The target is a bacterial DUF4440 domain-containing protein.

Target sequence: MRTLLIIAVLLAASAGGANAQTPAREAELRAAIASFRTALNSGDSVAFFRLLAPDLEVFAPGAHPIRGTAARESFRPLFTAMKTEISPFTSEEITLAGDIAIQRHTFTLSTTPRSGGPTTSSMGSGLHIWKRSPEGRWQIVKDIWTNPPAR

Starting minibinder: GRRYRRRLNVFFLFFNMLSITIEIEDDDGDYTIYAFVVLFKTADGNYDIDFDAIVEDEDGDISPLEEIVLGDIPEDKIEDVIDDLIDEAIEEV

In silico complex, binder last:
Amino acid sequence: MRTLLIIAVLLAASAGGANAQTPAREAELRAAIASFRTALNSGDSVAFFRLLAPDLEVFAPGAHPIRGTAARESFRPLFTAMKTEISPFTSEEITLAGDIAIQRHTFTLSTTPRSGGPTTSSMGSGLHIWKRSPEGRWQIVKDIWTNPPAR
Amino acid sequence: GRRYRRRLNVFFLFFNMLSITIEIEDDDGDYTIYAFVVLFKTADGNYDIDFDAIVEDEDGDISPLEEIVLGDIPEDKIEDVIDDLIDEAIEEV
């Protein structure tokens, strides 16, 4: 007795959900990127740290990578020891893939010691890797940059 | 006894900053101190030091320890001053 196995191919009407959400997710991401710049430039550490994932990994030039609390807290001196401005801060390219986004950026970071002294500036380019939570919050999970040689 | 390990990271290209991580194994529970030291060169060729330390317990709870600003430290004294500040931070826990 031969058993006939009928394989039913179900076409899911909702299969396009991720693609249909890309413009909304890009708008959310661009708002998070704007918040990053605004938080630095206004000295709002609470808003800034909300944009950093708990498992953040930082790849700074000339340094070993740091992760987690050490990585997150390495940004705190930009708010406590310095007055900080990031201008320009330009998204040269944004690639979105579901809950992951790659922001390739260029920046000029200017810092002025709160204790007194001259402003210094450095230029760089890098990548922020963002991850979207189920609640719709975008946070940076990886931060890597380079600085061009002095001209 | 306490046992600890010290990790040092330096961010030269934003500013002169040291990121120091001290992992402490204690009979009453492990914890980690994160210290961040920013050096600002003064007009006299000395340094102002901004020291900021926090502690993370084994549950991941973070508490501030202290922030200290010291002025006009000669270059040849910086390491000793940082070591003293780290020792003070460890004692605060």

Every structure and effect described here comes from computer prediction, not from measurement.

## Step 1

The binder takes Val10Arg, Asp52Asn, Asp57Asn and Glu67Val. Val10 grazes the target's Gly62 and Ala63, Asp52 its Arg76 and Thr80, and Glu67 its Thr80, while Asp57 makes no lasting contact. Should we expect binding to change?

Prediction: No, it stays about the same, so the starting design remains the baseline, our best so far. Arg10 skims the target's Pro61 and Ala63, and the other new residues stay clear. Such marginal contacts probably contribute little.

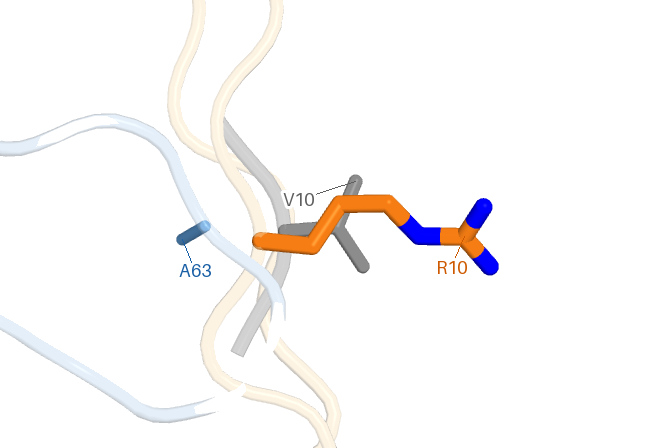
Val10Arg near the target's Ala63, with the old side chain gray, the new one orange and target residues blue. Only one of the repeated predictions is pictured each time, with dashes for its possible hydrogen bonds; the discussion ignores those that don't recur across predictions.

## Step 2

The mutations are Phe36Leu, Asp48Asn and Ile54Asn. Phe36 lies against the target's helical Glu73, Ser74 and Pro77, Ile54 meets its Glu73, and Asp48 brushes its Ser115. Does this variant outperform the baseline?

Prediction: No, it falls far short. No reliable binding arrangement emerges, so contacts cannot explain the loss or single out a mutation.

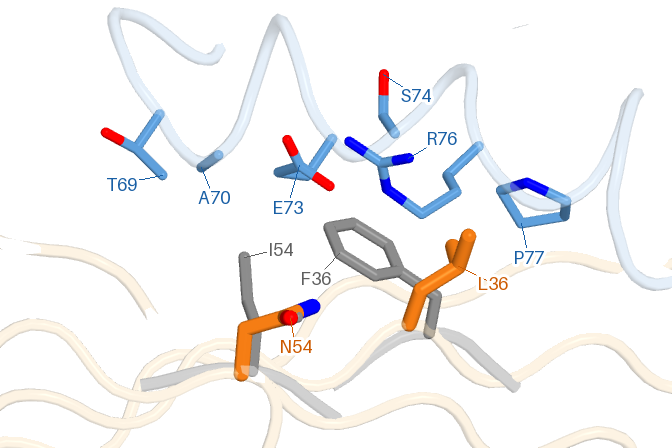
Phe36Leu and Ile54Asn overlaid on the baseline pose, near the target's Glu73, Ser74 and Pro77.

## Step 3

Next come Phe14Tyr, Phe36Tyr, Phe40Tyr and Asp50Phe. On the target, Phe14 touches Leu109, Phe36 the helix around Ser74, Phe40 Met82 and Pro113, and Asp50 Ala81. Does the binder hold on any differently?

Prediction: Not really, and the baseline stays. Tyr14 adds the target's Trp145 and a backbone hydrogen bond to its Ser122. Tyr36 hydrogen-bonds to the target's Ala70 backbone but leaves Pro77, which Phe50 now reaches. Tyr40 keeps the same partners. Gains and costs may cancel.

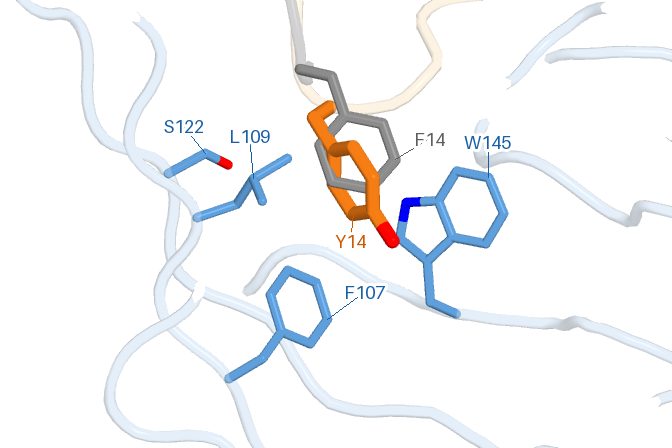
Phe14Tyr among the target's Phe107, Leu109, Ser122 and Trp145.

## Step 4

This step combines Phe11Thr, Phe36Lys and Glu56His. Phe11 covers the target's Ala60, Ala63 and Ser74, Phe36 lines its helix, and Glu56 hydrogen-bonds to its Thr69. Will binding stay intact?

Prediction: No, it becomes much worse, with no dependable placement of the binder. Losing two rings and a hydrogen-bonding carboxylate together may be too much, though the individual costs are unknown.

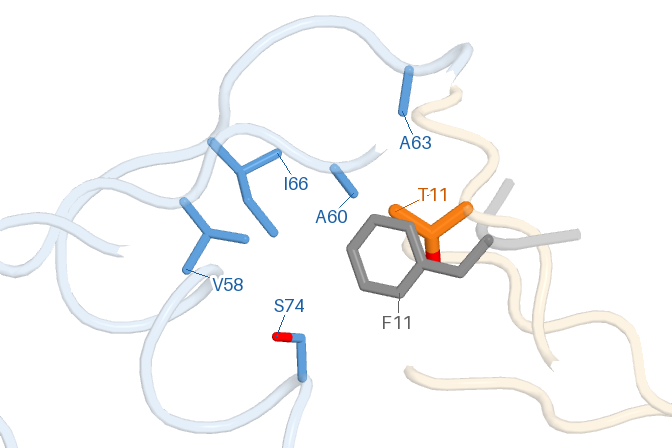
Phe11Thr overlaid on the baseline pose, near the target's Ala60, Ala63 and Ser74.

## Step 5

The binder takes Leu13Phe, Asp52His and Leu70Ile. Neither leucine steadily touches the target, and Asp52 only skims its Arg76 and Thr80. Does this variant bind better than the baseline?

Prediction: Yes, and all three mutations enter the new baseline. Phe13 reaches the target's Phe75 and Trp145, His52 rests against its Arg76, and Ile70 stays out of contact. The two new rings plausibly bury more surface, but their effects cannot be separated.

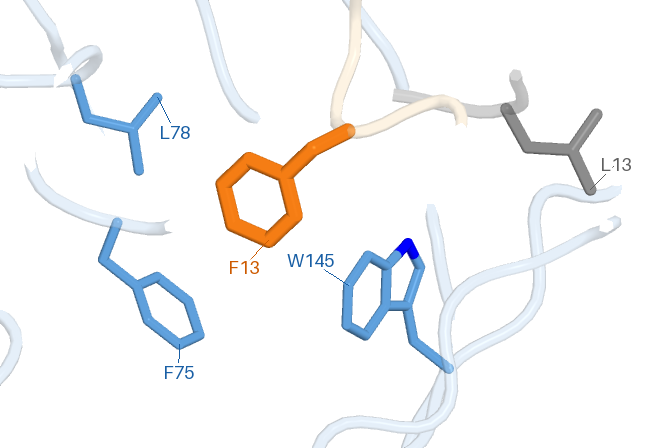
Leu13Phe with the target's Phe75, Leu78 and Trp145, the earlier binder overlaid on the variant's pose.

## Step 6

Now consider Tyr34Phe, Asp50Phe and Ile54Val. Tyr34 sits on the target's Thr69 and Ala70, Asp50 on its Ala81, and Ile54 on its Glu73. Does the binder's hold change?

Prediction: Yes, it holds on far better, and this becomes the baseline. Phe34 and Val54 keep their partners, while Phe50 spreads over the target's Pro77, Thr80 and Ala81. The binder's Asn9 gains a hydrogen bond to the target's His64 backbone.

A ring probably suits this largely nonpolar patch better than a carboxylate, which is costly to strip of water. Yet Asp50Phe brought no net gain in step 3, so its context seems to matter.

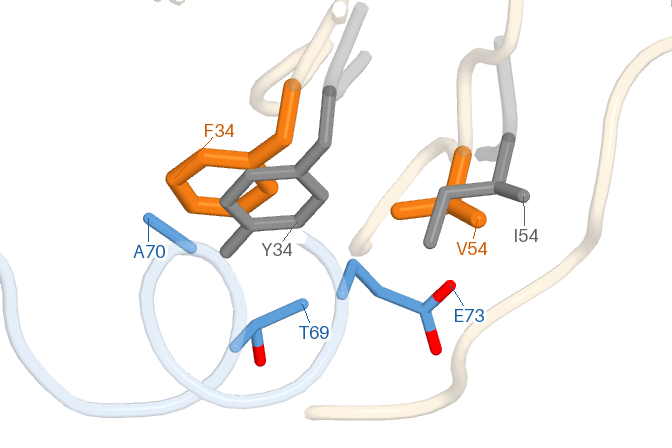
Tyr34Phe and Ile54Val beside the target's Thr69, Ala70 and Glu73.

## Step 7

The mutations are Phe34Tyr, Phe40Tyr and Phe50Trp. On the target, Phe34 touches Thr69 and Ala70, Phe40 touches Ala81, Met82 and Pro113, and Phe50 spans Pro77, Thr80 and Ala81. Should we expect a change in binding?

Prediction: Yes, a large one for the worse. Tyr34 keeps its contacts, but Tyr40 leaves the target's Ala81 and Met82 and hydrogen-bonds to its Pro118 backbone. Trp50 retains only the target's Ala81, suggesting that the larger ring fits poorly.

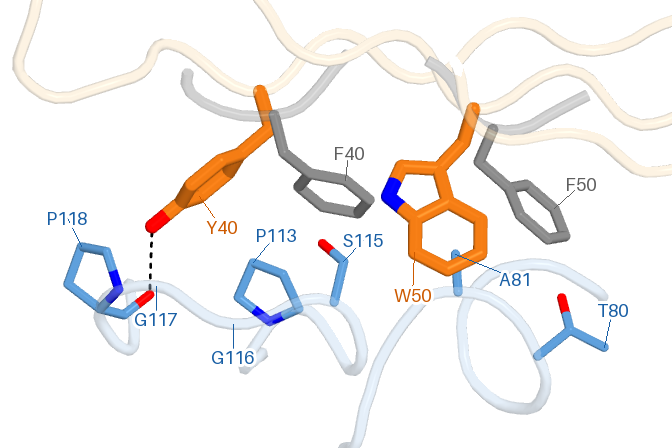
Phe40Tyr and Phe50Trp near the target's Thr80, Ala81, Pro113 and Pro118.

## Step 8

Here we have Phe11Asn, Phe14Leu and Phe40Ala. Phe11 contacts the target's Ala60, Ala63 and Ile66, Phe14 its Phe107, Leu109 and Trp145, and Phe40 its Ala81, Met82 and Pro113. Does the variant outperform the baseline?

Prediction: No, they perform alike, and the baseline stays. Asn11 makes only glancing contacts, Leu14 meets the target's Leu78, Leu109 and Trp145, and Ala40 keeps its Pro113. None of these rings appears essential, perhaps because leucine remains hydrophobic and the binder's Phe50 extends to the target's Pro113.

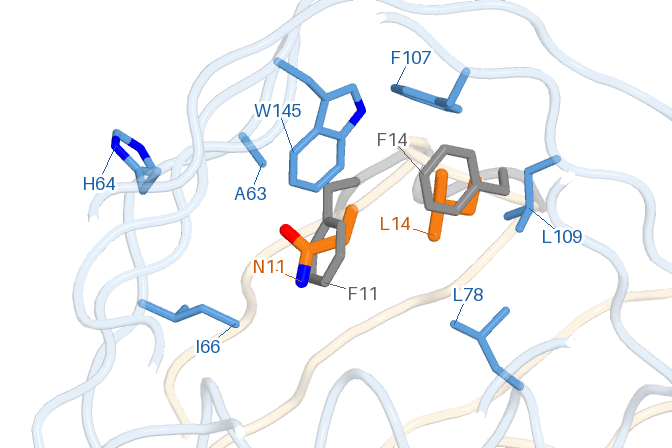
Phe14Leu and Phe11Asn with the target's Ala63, Ile66, Leu109 and Trp145.

## Step 9

This variant carries Phe11Gln, Phe14Leu, Asp48Asn and Val54Ile. Phe11 and Phe14 sit as they did before step 8, Asp48 hydrogen-bonds to the target's Ser115, and Val54 touches its Glu73. Does it hold on any differently?

Prediction: Yes, it loses hold badly, and no credible complex appears. Step 8 tolerated Leu14 and a polar residue at 11, so suspicion leans toward positions 48 and 54, both also mutated in step 2.

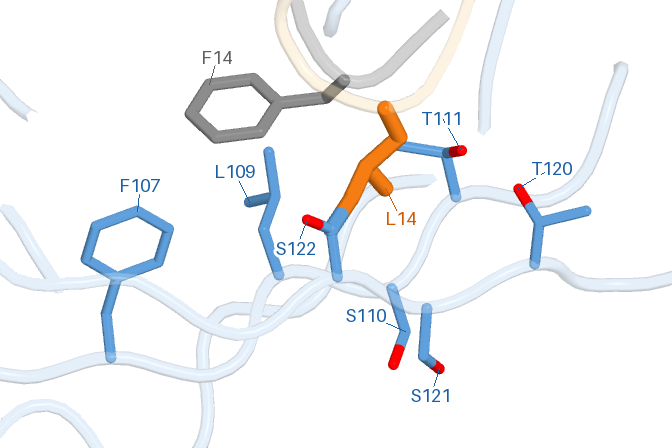
Phe14Leu near the target's Phe107, Leu109 and Thr111.

## Step 10

The binder takes Phe13Asn, Met17His, Phe36Gln and Ile62Met. On the target, Phe13 touches Phe75 and Trp145, Met17 touches Ser74, Phe36 covers Ala70, Glu73 and Ser74, and Ile62 meets Thr69. Is binding left intact?

Prediction: Yes, it is about the same, and the baseline is kept. Asn13 retains the target's Trp145, His17 its Ser74 and Met62 its Thr69, while Gln36 lies along its Glu73 and Pro77. This partly polar surface apparently accepts neutral polar side chains.

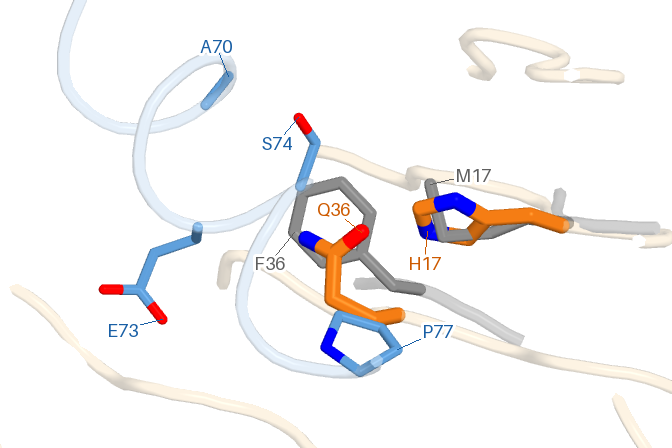
Phe36Gln and Met17His along the target's Ala70, Glu73, Ser74 and Pro77.

## Step 11

Next are Val10Ile, Phe15Gly, Phe50Trp and Val54Phe. Val10 grazes the target's Gly62 and Ala63, loop residue Phe15 covers its Pro77, Leu78 and Met82, and Phe50 and Val54 line its helix. Does this variant beat the baseline?

Prediction: No, it does far worse. Ile10 and Phe54 keep the same partners, but Gly15 loses contact and Trp50 misses the target's Thr80. Uncovering a hydrophobic patch and loosening the loop could both hurt, as could the added bulk at 50 and 54.

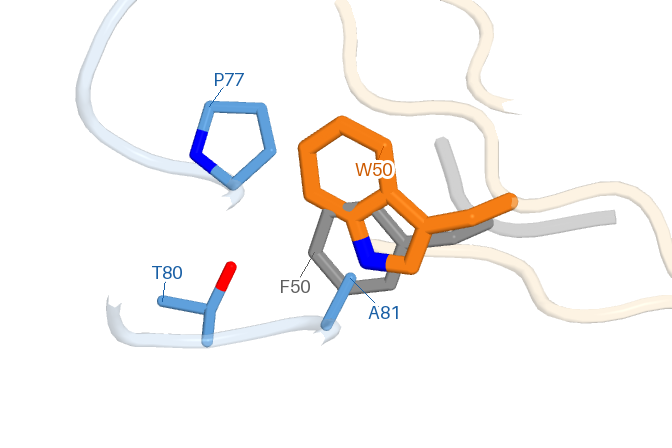
Phe50Trp beside the target's Pro77, Thr80 and Ala81.

## Step 12

The mutations are Phe11Leu, Phe34Met, Phe36Tyr and Phe50Tyr. Phe11 rests on the target's Ala60, Ala63 and Ile66, and the other rings follow its helical surface from Thr69 to Ala81. Does the binder's grip change?

Prediction: Yes, it weakens greatly. Leu11 makes only faint contact, Met34 keeps its partners, and Tyr36 and Tyr50 hydrogen-bond to the target's Ala70 backbone and Thr80, respectively. The binder's Asn9 loses its hydrogen bond. Partly burying a hydroxyl may cost more than its new bond repays, though step 3 tolerated Tyr36.

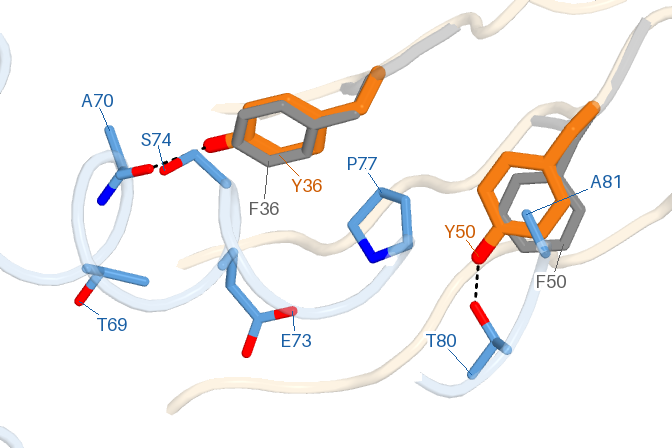
Phe36Tyr and Phe50Tyr along the target's Ala70, Glu73, Pro77 and Thr80.

## Step 13

Consider Phe34Tyr, His52Thr, Ile62Val and Glu67Asp. Phe34 and Ile62 both touch the target's Thr69, His52 hydrogen-bonds to its Glu73 and leans on Arg76, and Glu67 meets its Thr80. Should we expect binding to change?

Prediction: Yes, sharply for the worse. The binder's position is too uncertain to read contacts. Threonine may be too short to replace the histidine, and Tyr34 also accompanied the loss in step 7, but neither is tested alone.

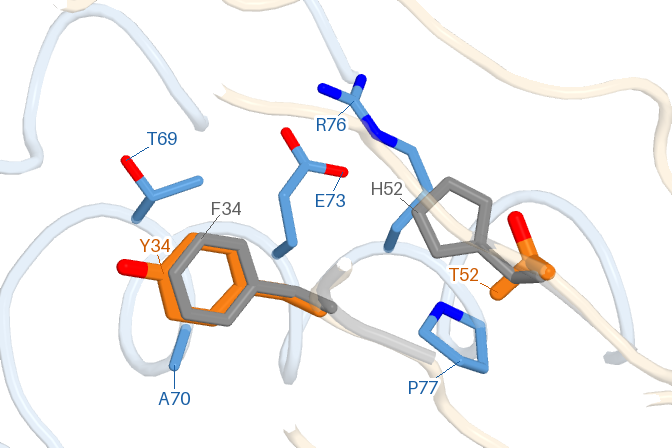
Phe34Tyr and His52Thr overlaid on the baseline pose, near the target's Thr69, Glu73 and Arg76.

## Step 14

This step brings Phe11Leu, Asp48Ile and Phe50Gln. Phe11 touches the target's Ala60, Ala63 and Ile66, Asp48 hydrogen-bonds to its Ser115, and Phe50 covers its Pro77, Thr80 and Ala81. Does the variant outperform the baseline?

Prediction: No, it underperforms. Leu11 keeps only the target's Ile66, and Ile48 touches its Ser115 without a hydrogen bond. Gln50 bonds to the target's Thr80 backbone but leaves Pro77, probably a poor trade for a broad nonpolar contact.

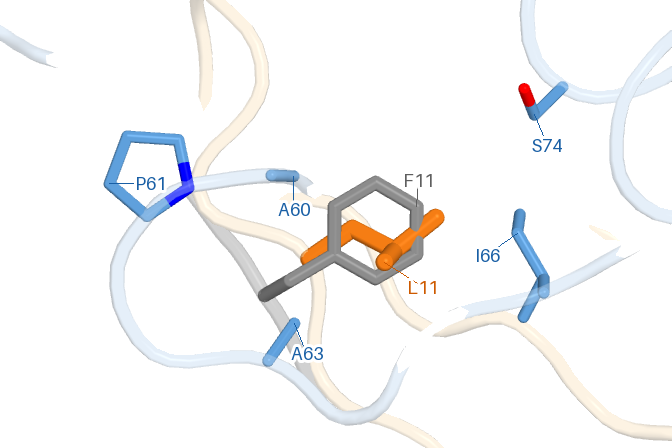
Phe11Leu near the target's Ala60, Ala63 and Ile66.

## Step 15

The binder takes Met17Ser, Phe50Tyr and Val54Arg. Met17 touches the target's Ser74, Phe50 its patch around Thr80, and Val54 its Glu73. Does it hold on any differently?

Prediction: Yes, it loses much of its hold. Ser17 falls out of contact, and Tyr50 again hydrogen-bonds to the target's Thr80. Arg54 forms a salt bridge with the target's Glu73 but also approaches its Arg76, so repulsion may offset the attraction.

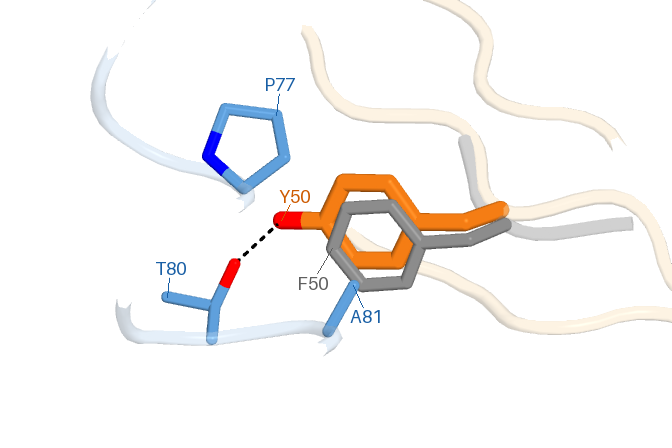
Phe50Tyr beside the target's Pro77, Thr80 and Ala81.

## Step 16

The mutations are Phe11Gln, Phe13Leu, Phe51Val and Ile62Val. Phe11 contacts the target's Ala60, Ala63 and Ile66, Phe13 its Phe75 and Trp145, and Ile62 its Thr69, while Phe51 has no steady partner. Will binding stay as it is, or change?

Prediction: It changes for the better, and all four mutations are kept. The binder shifts: Gln11 hydrogen-bonds to the target's His64 backbone, Leu13 meets its Ile66, and Phe14 takes over its Phe75. Val62 keeps the target's Thr69, and Val51 stays clear. Gln11 and Val62 appeared in the losses of steps 9 and 13, so the gain probably depends on the combination and its new fit.

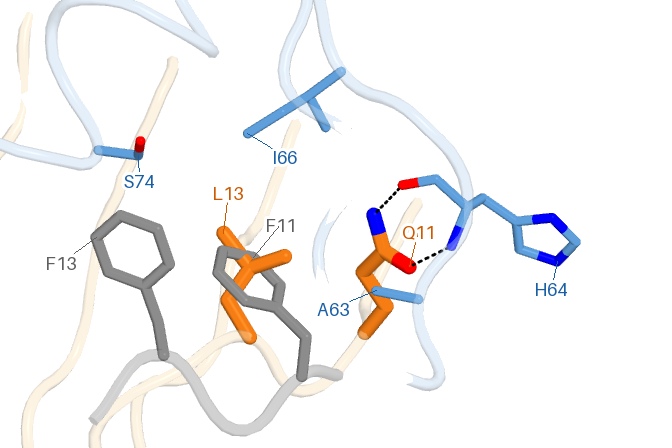
Phe11Gln and Phe13Leu near the target's Ala63, His64 and Ile66, the earlier binder overlaid on the variant's pose.

## What the target wants

The best design combines steps 5, 6 and 16. It has a confidently modelled interface and is predicted to bind far better than the start.

Final sequence: GRRYRRRLNVQFLFFNMLSITIEIEDDDGDYTIFAFVVLFKTADGNYDIFVHAVVEDEDGDVSPLEEIVIGDIPEDKIEDVIDDLIDEAIEEV

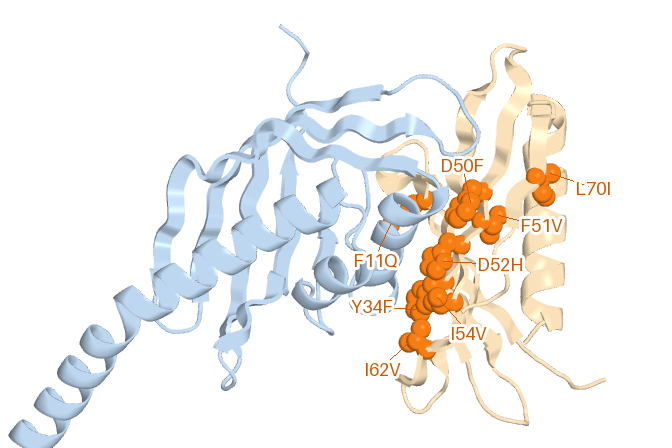
The final complex, target pale blue and binder pale orange, with side chains that differ from the start as orange spheres.

The predictions favor a largely hydrophobic binder sheet laid along the target's helical surface from Thr69 to Ala81. They prefer phenylalanine at binder positions 34 and 50, compact valine at 54, and histidine at 52 facing the target's Glu73 and Arg76. Phe14 and Phe15 cover the target's hydrophobic patch around Phe75, Leu78, Leu109 and Trp145, and Val38 covers its Pro77 and Met82. At the edges, Gln11 and Glu56 supply hydrogen bonds to the target's His64 and Thr69.

Binder positions 13, 17, 36 and 40 accept some variety, and leucine can serve at 14. The predictions argue against tryptophan, tyrosine or glutamine at 50, larger residues at 54, glycine at 15, and replacing Asp48 or Phe34. Because mutations always come in groups, these preferences are inferences, but added hydrogen bonds or a salt bridge repeatedly fail to improve predicted binding when close nonpolar contacts are lost.